Scientist: Which surface does the binder cover? The target is a type III secretion apparatus protein: MNQKHDAAENQTEDMDVVFDELCQALMEGASYKDIYGIPQSTMDGLYAYAYEFYEQGKLKEAETFFRFLSIYDFYNTDYVMGLAAVYQLTKRYEKAVELYSLAFVLAKDDYRPLFHAGQCNLMLKKSSAALHCFESTFNGSDDLELKQKSSVYLTALKKNLTESEPAEG

The starting minibinder has 81 residues: MTRDAFERLLRRHLIRNAVAPSALSSETLERILEILSDDDDSTPEEKGERLLRILEASEPDLDAAEEEADELLRRWERRRR

Modelled complex:
């Protein structure tokens, strides 16, 4: 009795199928740059300008370039990390954490995004999230310099927690 | 993160990009390529400023597009529950 079909459910299922097919095509290796026919040489050229603006401290300009790059090829972790770094440097820490988390999931074996997410969580006063980021980076990374940097943050965070509250059992 | 949560995050990101990228024309892309390939007397700084103006003029309101994509995704998630 409560299971009547209506046309709205059929239209919703058709939209879901269309979106799933687009998502699958993009995940199977197509990116918006491929769909729109943007040559990789064009993406590389724009990245070079984005990086130069970033190095000069022209962060609004760099943001424009990195945003374009990350929209048209979000599989490229350098583009996503560039945008996240601009958000971090302009104190938009919540957005930076979202982008660094995406970069970490996409890159798989690169812990640099997770380390930077830890720094952003400290600025957000989220000490437990920051501790998790630095612990995961220290334990998971093969990059000795990154592990050493993470260790500095871990030592400072654990010292403050121990001095402020008694350690549990 | 579960595989289902990861897949939802990825779908949300792709929907946001599908809403946003429709603002860029093929003619704009050709202009970008020409500036990058141009071997004239322009300095890198001059080329960077021209590219910046093109990208700024072509950029949609990404915050508005992101909110629209989030609303669409929330509607679909409610129907699936």
């Amino acid at each position: 009795m409560n299971q009547k079909h209506d046309a709205a459910e059929n239209q919703t299922e058709d939209m879901d199928v269309v979106f799933d097919e687009l998502c699958q095509a993009l995940m199977e290796g197509a990116s918006y740059k491929d769909i729109y026919g943007i040559p990789q040489s064009t993406m590389d050229g724009l990245y070079a300008y984005a990086y130069e603006f970033y190095e000069q401290g022209k962060l609004k300009e760099a943001e424009t370039f990195f945003r374009f790059l990350s929209i048209y090829d979000f599989y490229n972790t350098d583009y996503v990390m560039g945008l996240a770094a601009v958000y971090q440097l302009t104190k938009r820490y919540e957005k930076a954490v979202e982008l660094y988390s995406l970069a970490f999931v996409l890159a798989k074996d690169d812990y640099r995004p997770l380390f930077h997410a830890g720094q952003c969580n400290l600025m957000l006063k989220k000490s437990s999230a920051a501790l998790h980021c630095f612990e995961s980076t220290f334990n998971g990374s093969d990059d000795l310099e990154l592990k050493q940097k993470s260790s500095v943050y871990l030592t400072a965070l654990k010292k403050n927690l121990t001095e402020s509250e008694p350690a549990e059992g | 993160m579960t595989r289902d949560a990861f897949e939802r995050l990825l779908r949300r990101h792709l929907i946001r990009n599908a809403v946003a990228p429709s603002a860029l024309s093929s003619e704009t892309l050709e202009r970008i390529l020409e500036i990058l390939s141009d071997d004239d007397d322009s300095t890198p700084e001059e080329k960077g400023e021209r590219l910046l103006r093109i990208l700024e003029a072509s950029e949609p309101d990404l915050d508005a597009a992101e909110e629209e994509a989030d609303e669409l995704l929330r509607r679909w998630e409610r129907r699936r529950r």

Colleague: A mostly helical surface rich in aromatic residues, including target F19, Y32, Y49, F65, F68 and F74, with charged R67 alongside. The structures and outcomes here are all computed predictions, not measurements.

Scientist: Call the best design so far the parent. Is the R11L, A20M mutant an improvement or a regression?

Colleague: A predicted improvement, so it becomes the parent. Binder L11 grazes target C23, where arginine had no steady contact, and position 20 has none before or after. So little contact hardly explains the gain.

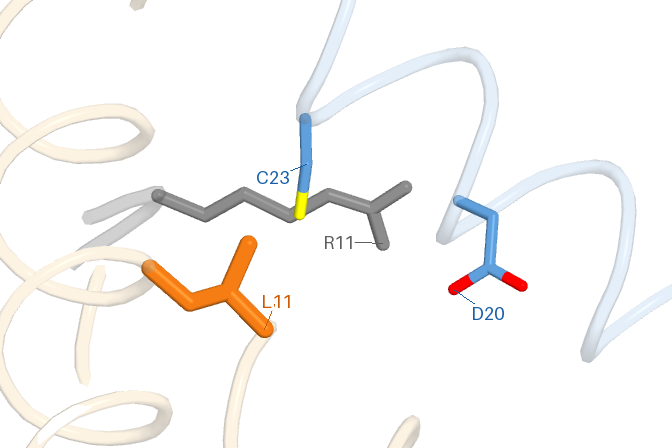
R11L near target D20 and C23, with the old side chain gray, the new one orange and target residues blue. In every panel, a dashed line is a polar contact in that particular model; the text goes by what most predictions agree on, which may be fewer bonds.

Scientist: Might N17A with M20Q bind more poorly?

Colleague: Yes, far poorer binding is expected. Binder N17 hydrogen-bonds through its backbone to target Y32 and rests against F74, whereas alanine only lies against Y32. Binder Q20 brushes target Y72, and binder E59 loses its salt bridge to target R67. Either change could be responsible.

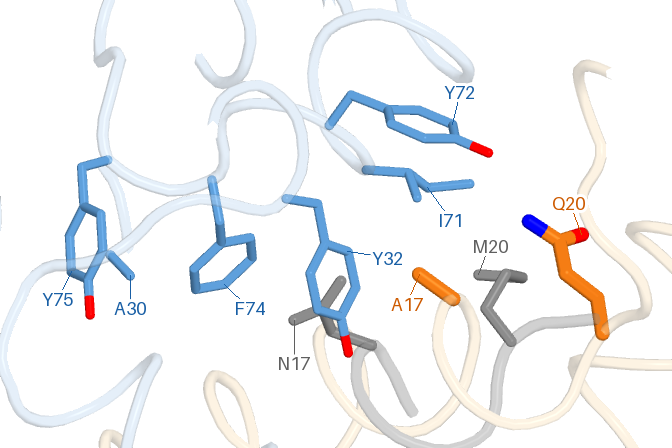
N17A and M20Q with target Y32, I71, Y72 and F74.

Scientist: I'm considering ordering L62K with R79L. Is it better or worse?

Colleague: Far worse, by prediction, and the binder shifts. Position 62 loses its packing against target R67, and position 79 its light touch on target T12 and M15. Lysine may be unwelcome beside a positive arginine.

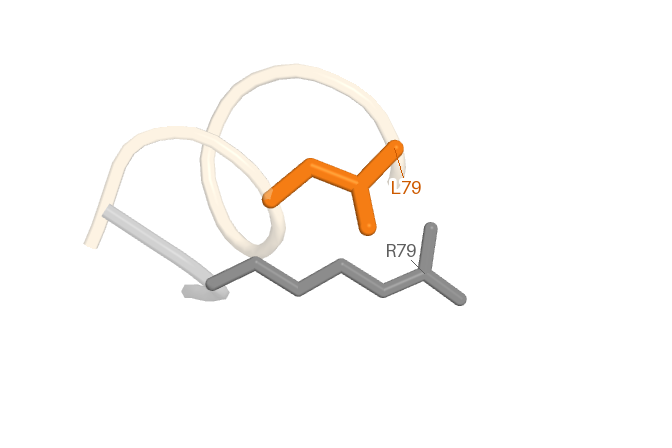
R79L, with the old binder overlaid on the new pose and no target residue near enough to draw.

Scientist: Should M20E with A23S keep, gain or lose binding?

Colleague: It is expected to lose binding. Binder position 20 still has no steady partner, while S23 skims target Y72 but no longer Y36. The binder shifts, though these small contact differences leave the cause unclear.

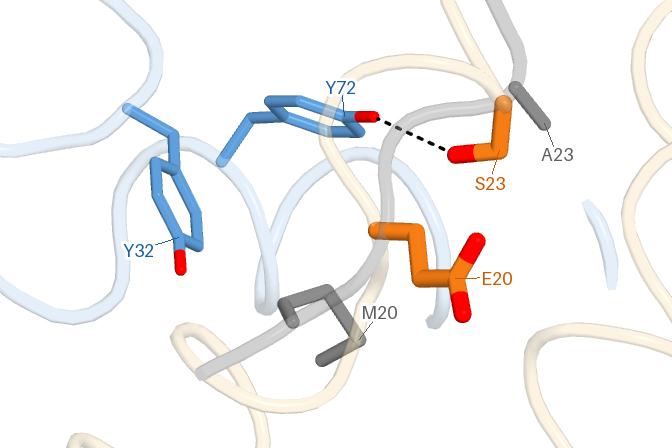
A23S and M20E with target Y32 and Y72.

Scientist: Is A18I with E56I a step forward or back?

Colleague: A predicted step back. Binder A18 only grazes target L26, while isoleucine contacts F19 and L22 and makes a backbone hydrogen bond to Y32. Binder position 56 skims target T64 either way. The added contacts don't explain the loss.

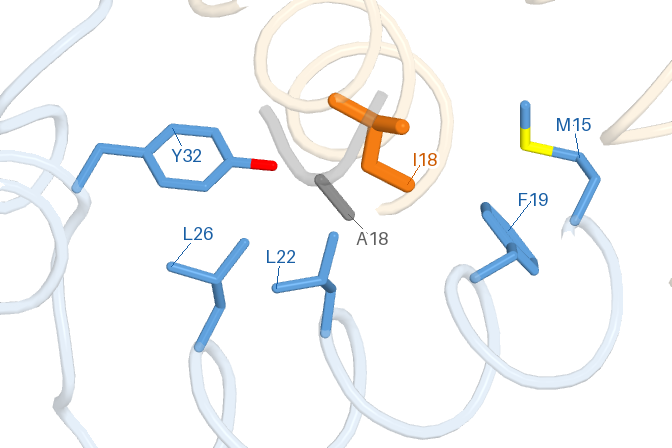
A18I with target F19, L22, L26 and Y32.

Scientist: Could F6A, K47I and L52M together weaken binding?

Colleague: Yes, much weaker binding is predicted. In the parent, binder F6 covers target F104 and V105, binder K47 meets target Y49, and binder L52 meets target E61, T64 and F65. The mutant cannot be placed reliably, so its contacts are unknown.

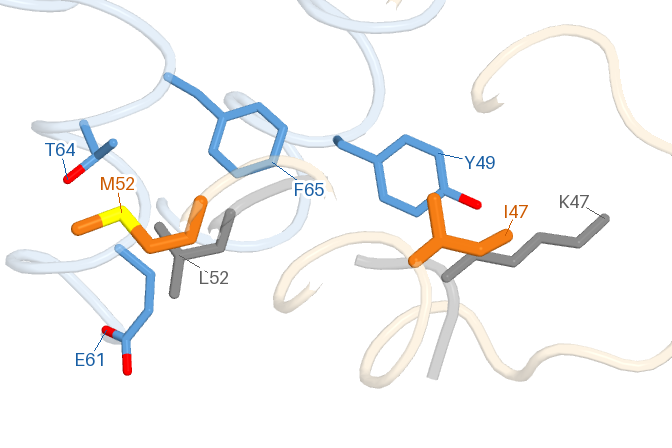
L52M and K47I, overlaid on the parent's pose, with target Y49, E61, T64 and F65.

Scientist: Would P21A with L36H be a better or worse one to order?

Colleague: Far better in predicted binding, and it becomes the parent. Binder A21 nestles against target Y32 and Y72, where proline had no steady contact; alanine may also suit the first helix better. Binder H36 keeps target T42, trading leucine's contacts with G45, L46 and Y49 for packing against S41 and a hydrogen bond to its backbone. Neither change can be credited alone.

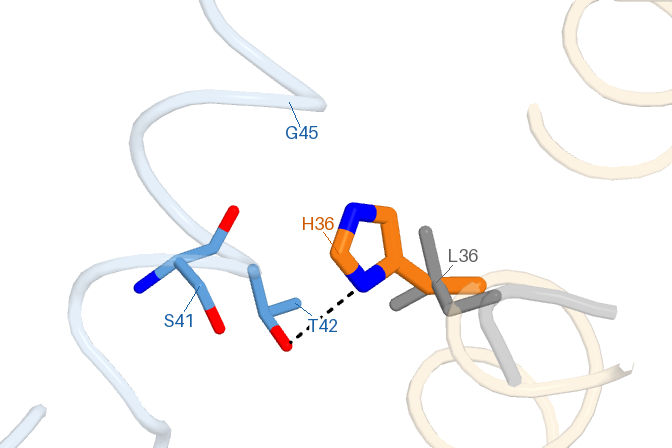
L36H, with the old binder overlaid on the new pose, beside target S41, T42 and G45.

Scientist: Does L33A with E45D keep, gain or lose binding?

Colleague: It is expected to keep it, and the parent stays. Binder L33 lies against target P39 and T42, while alanine just reaches T42. Neither acid at binder position 45 makes steady contact. That leucine's bulk seems dispensable here.

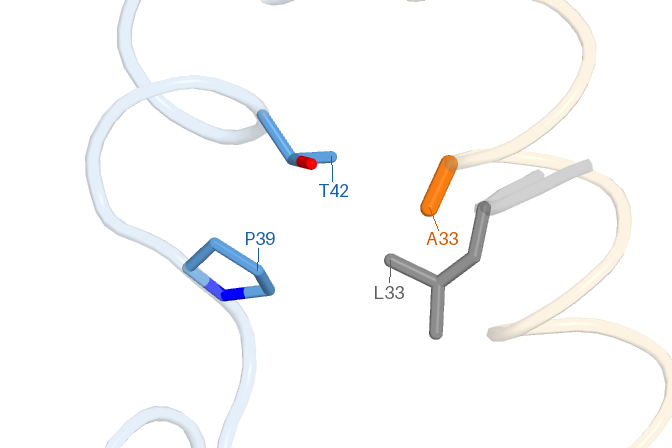
L33A with target P39 and T42.

Scientist: Is the F6R, A18K, E59N mutant an improvement or a regression?

Colleague: A computed improvement, and all three changes carry forward. Binder R6 retains phenylalanine's contact with target V105, and position 18 moves from target Y32 to L22; arginine and lysine both have hydrocarbon stems that can pack. Binder N59 preserves the hydrogen bond to target T64. Elsewhere, binder N17 switches its hydrogen bond from the backbone of target S70 to that of I71. The decisive change isn't isolated.

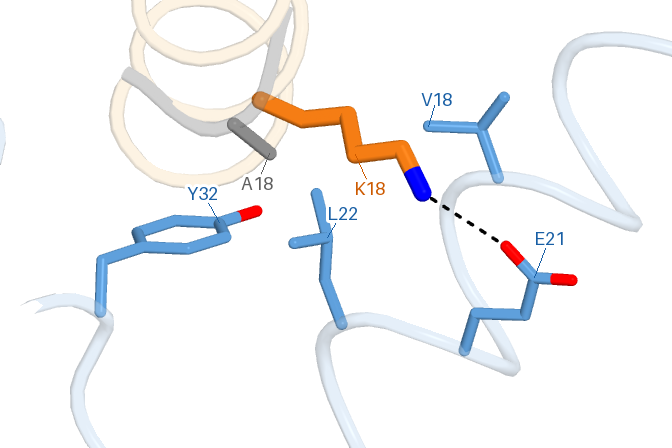
A18K with target V18, E21, L22 and Y32.

Scientist: Might L29M with L62D bind less well?

Colleague: Yes, a large drop is predicted. Binder M29 keeps target Y36, I38 and Y72 and adds F68. Binder L62 packs against target R67 and I71, with a backbone hydrogen bond to R67, but aspartate only grazes R67. Mutants with either charge here fare badly, suggesting that nonpolar packing matters.

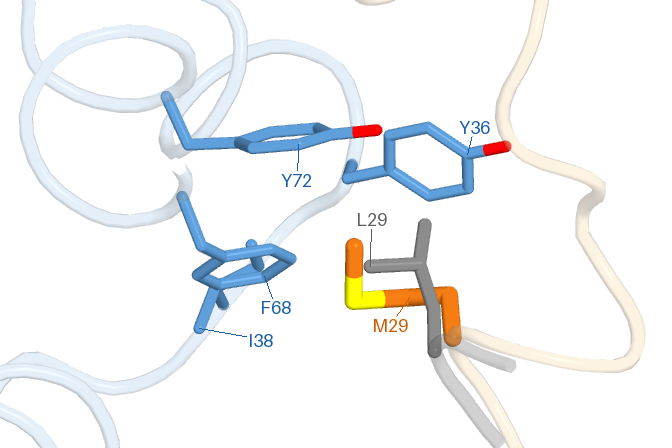
L29M with target Y36, I38, F68 and Y72.

Scientist: If I order H36Y with N59E, should I expect better or worse?

Colleague: Worse; modelled binding drops. The new binder tyrosine extends beyond target T42 to G45, L46 and Y49, hydrogen-bonding to the target backbone. Binder position 59 swaps its bond to target T64 for a salt bridge with R67. Contacts lost at binder L24, I32 and L62 may outweigh these gains.

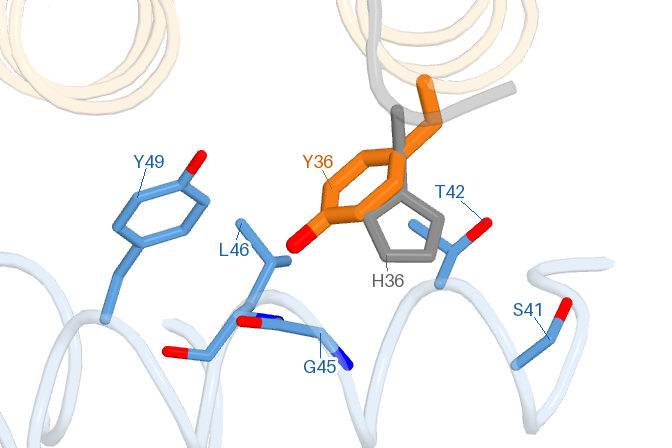
H36Y with target T42, G45, L46 and Y49.

Scientist: Is binding kept, gained or lost with L33F and L62A?

Colleague: A large loss is predicted, and the binder shifts. Its position 33 moves from target T42 to P39, while A62 loses hold of target R67 and I71. That again points to position 62, though L33F may contribute.

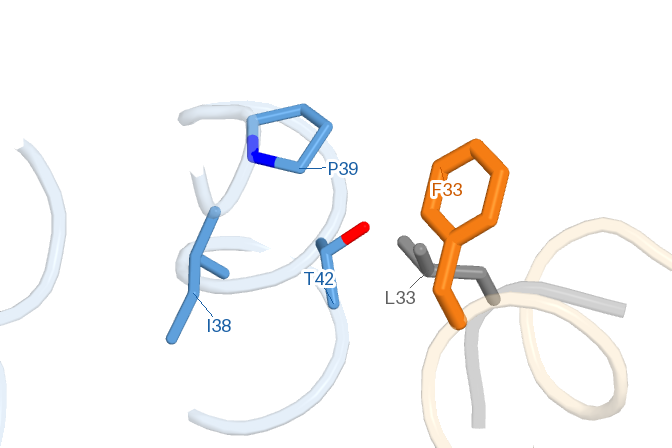
L33F with target I38, P39 and T42.

Scientist: Is L29F with L62I an advance or a setback?

Colleague: Neither; it is predicted to match the parent, which stays. Binder F29 adds target Y32 and F68 to leucine's contacts. Binder I62 lacks the backbone hydrogen bond but still rests against target R67 and I71, supporting the need for a sizeable nonpolar side chain there.

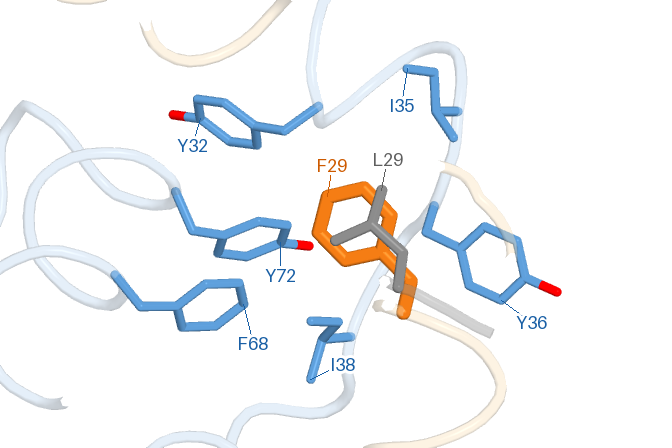
L29F with target Y32, Y36, I38, F68 and Y72.

Scientist: Might L9A, G48W and D63E give poorer binding?

Colleague: Yes, far poorer binding is expected. Binder W48 packs and hydrogen-bonds with target Y49, which glycine only skims. However, binder A9 loses target S101 and V105, and binder E63 merely brushes target R67, where aspartate forms a salt bridge. Those losses or tryptophan's bulk could be responsible.

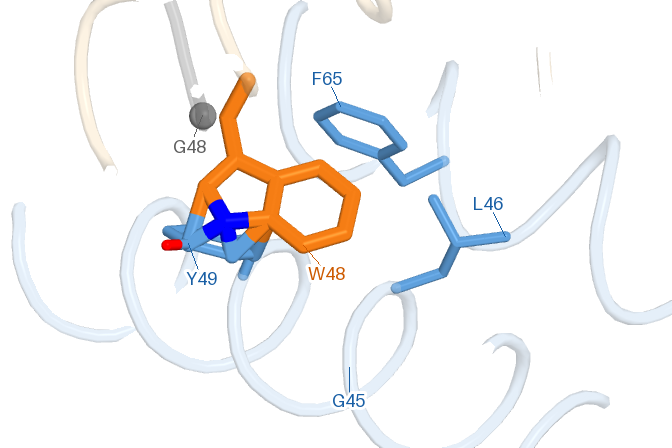
G48W with target G45, L46, Y49 and F65.

Scientist: Before I order M20I, E56Y and W76V together, is that mutant better or worse?

Colleague: Worse, according to the prediction. Binder position 20 still contacts target I71, and position 56 still grazes target T64. Binder V76 meets target F19, where tryptophan had no steady contact. These contacts don't account for the drop.

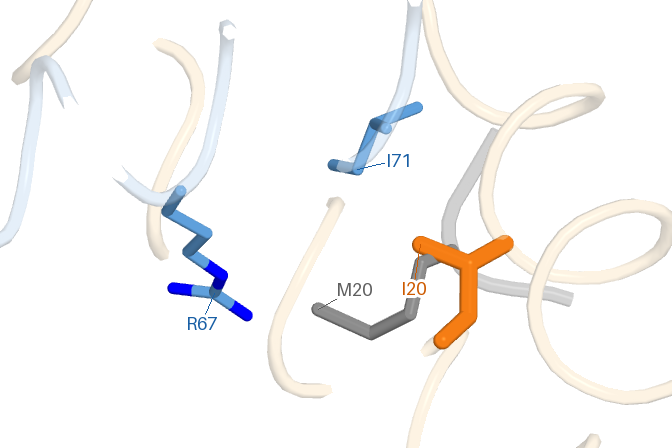
M20I with target R67 and I71.

Scientist: Would L51R with L52A keep, gain or lose binding?

Colleague: It is predicted to lose binding. Binder R51 keeps target Y49 and F65 but gives up L46. Binder A52 keeps target F65 but gives up E61 and T64. The leucines probably fill this largely nonpolar patch better.

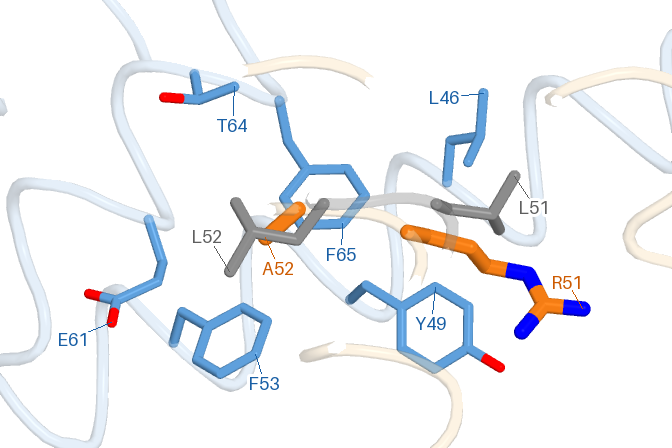
L51R and L52A with target L46, Y49, E61, T64 and F65.

Scientist: Is R12K with L24V an improvement or a regression?

Colleague: Neither; predicted binding is on par, so the parent stays. Binder K12 forms a salt bridge with target E98, where arginine had no steady partner. The shorter V24, in a binder loop, keeps target Y72 but loses F68 and I71. The effects may cancel, or both may be small.

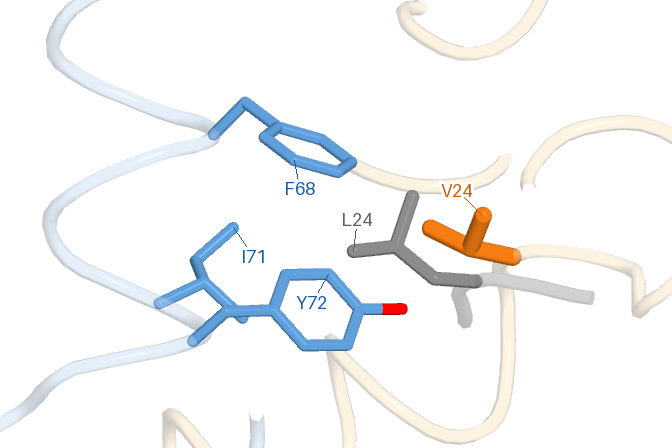
L24V with target F68, I71 and Y72.

Scientist: Which design comes out best overall?

Colleague: The one carrying F6R, R11L, A18K, A20M, P21A, L36H and E59N. Its interface is confidently modelled, and it is predicted to bind far better than the start: MTRDARERLLLRHLIRNKVMASALSSETLERILEIHSDDDDSTPEEKGERLLRILEASNPDLDAAEEEADELLRRWERRRR

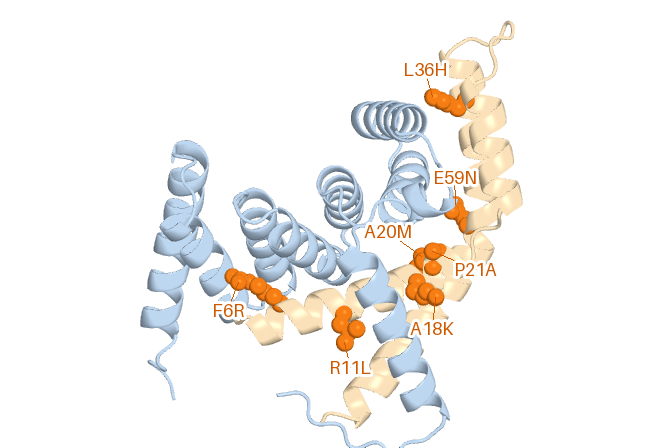
The final complex, with the target pale blue, the binder pale orange and side chains that differ from the start as orange spheres.

Scientist: What does this target want from a binder?

Colleague: The predictions favor broad nonpolar packing. Binder L9 covers target V105, binder L10 and L14 meet target F74, and binder L24, L29 and I32 cover the patch around target F68 and Y72. Binder L51, L52 and L55 gather on target F65. Polar contacts complete the fit, from binder N17 to the backbone of target I71, binder N59 to target T64, and binder D63 to target R67.

On the binder, they also favor alanine at 21 together with histidine at 36, and leucine or isoleucine at 62. They argue against a charged or tiny side chain at 62, arginine at 51, and trimming 9, 17 or 52 to alanine, although each is inferred from combined changes. Avoid chasing new contacts with bulky residues at the expense of existing packing.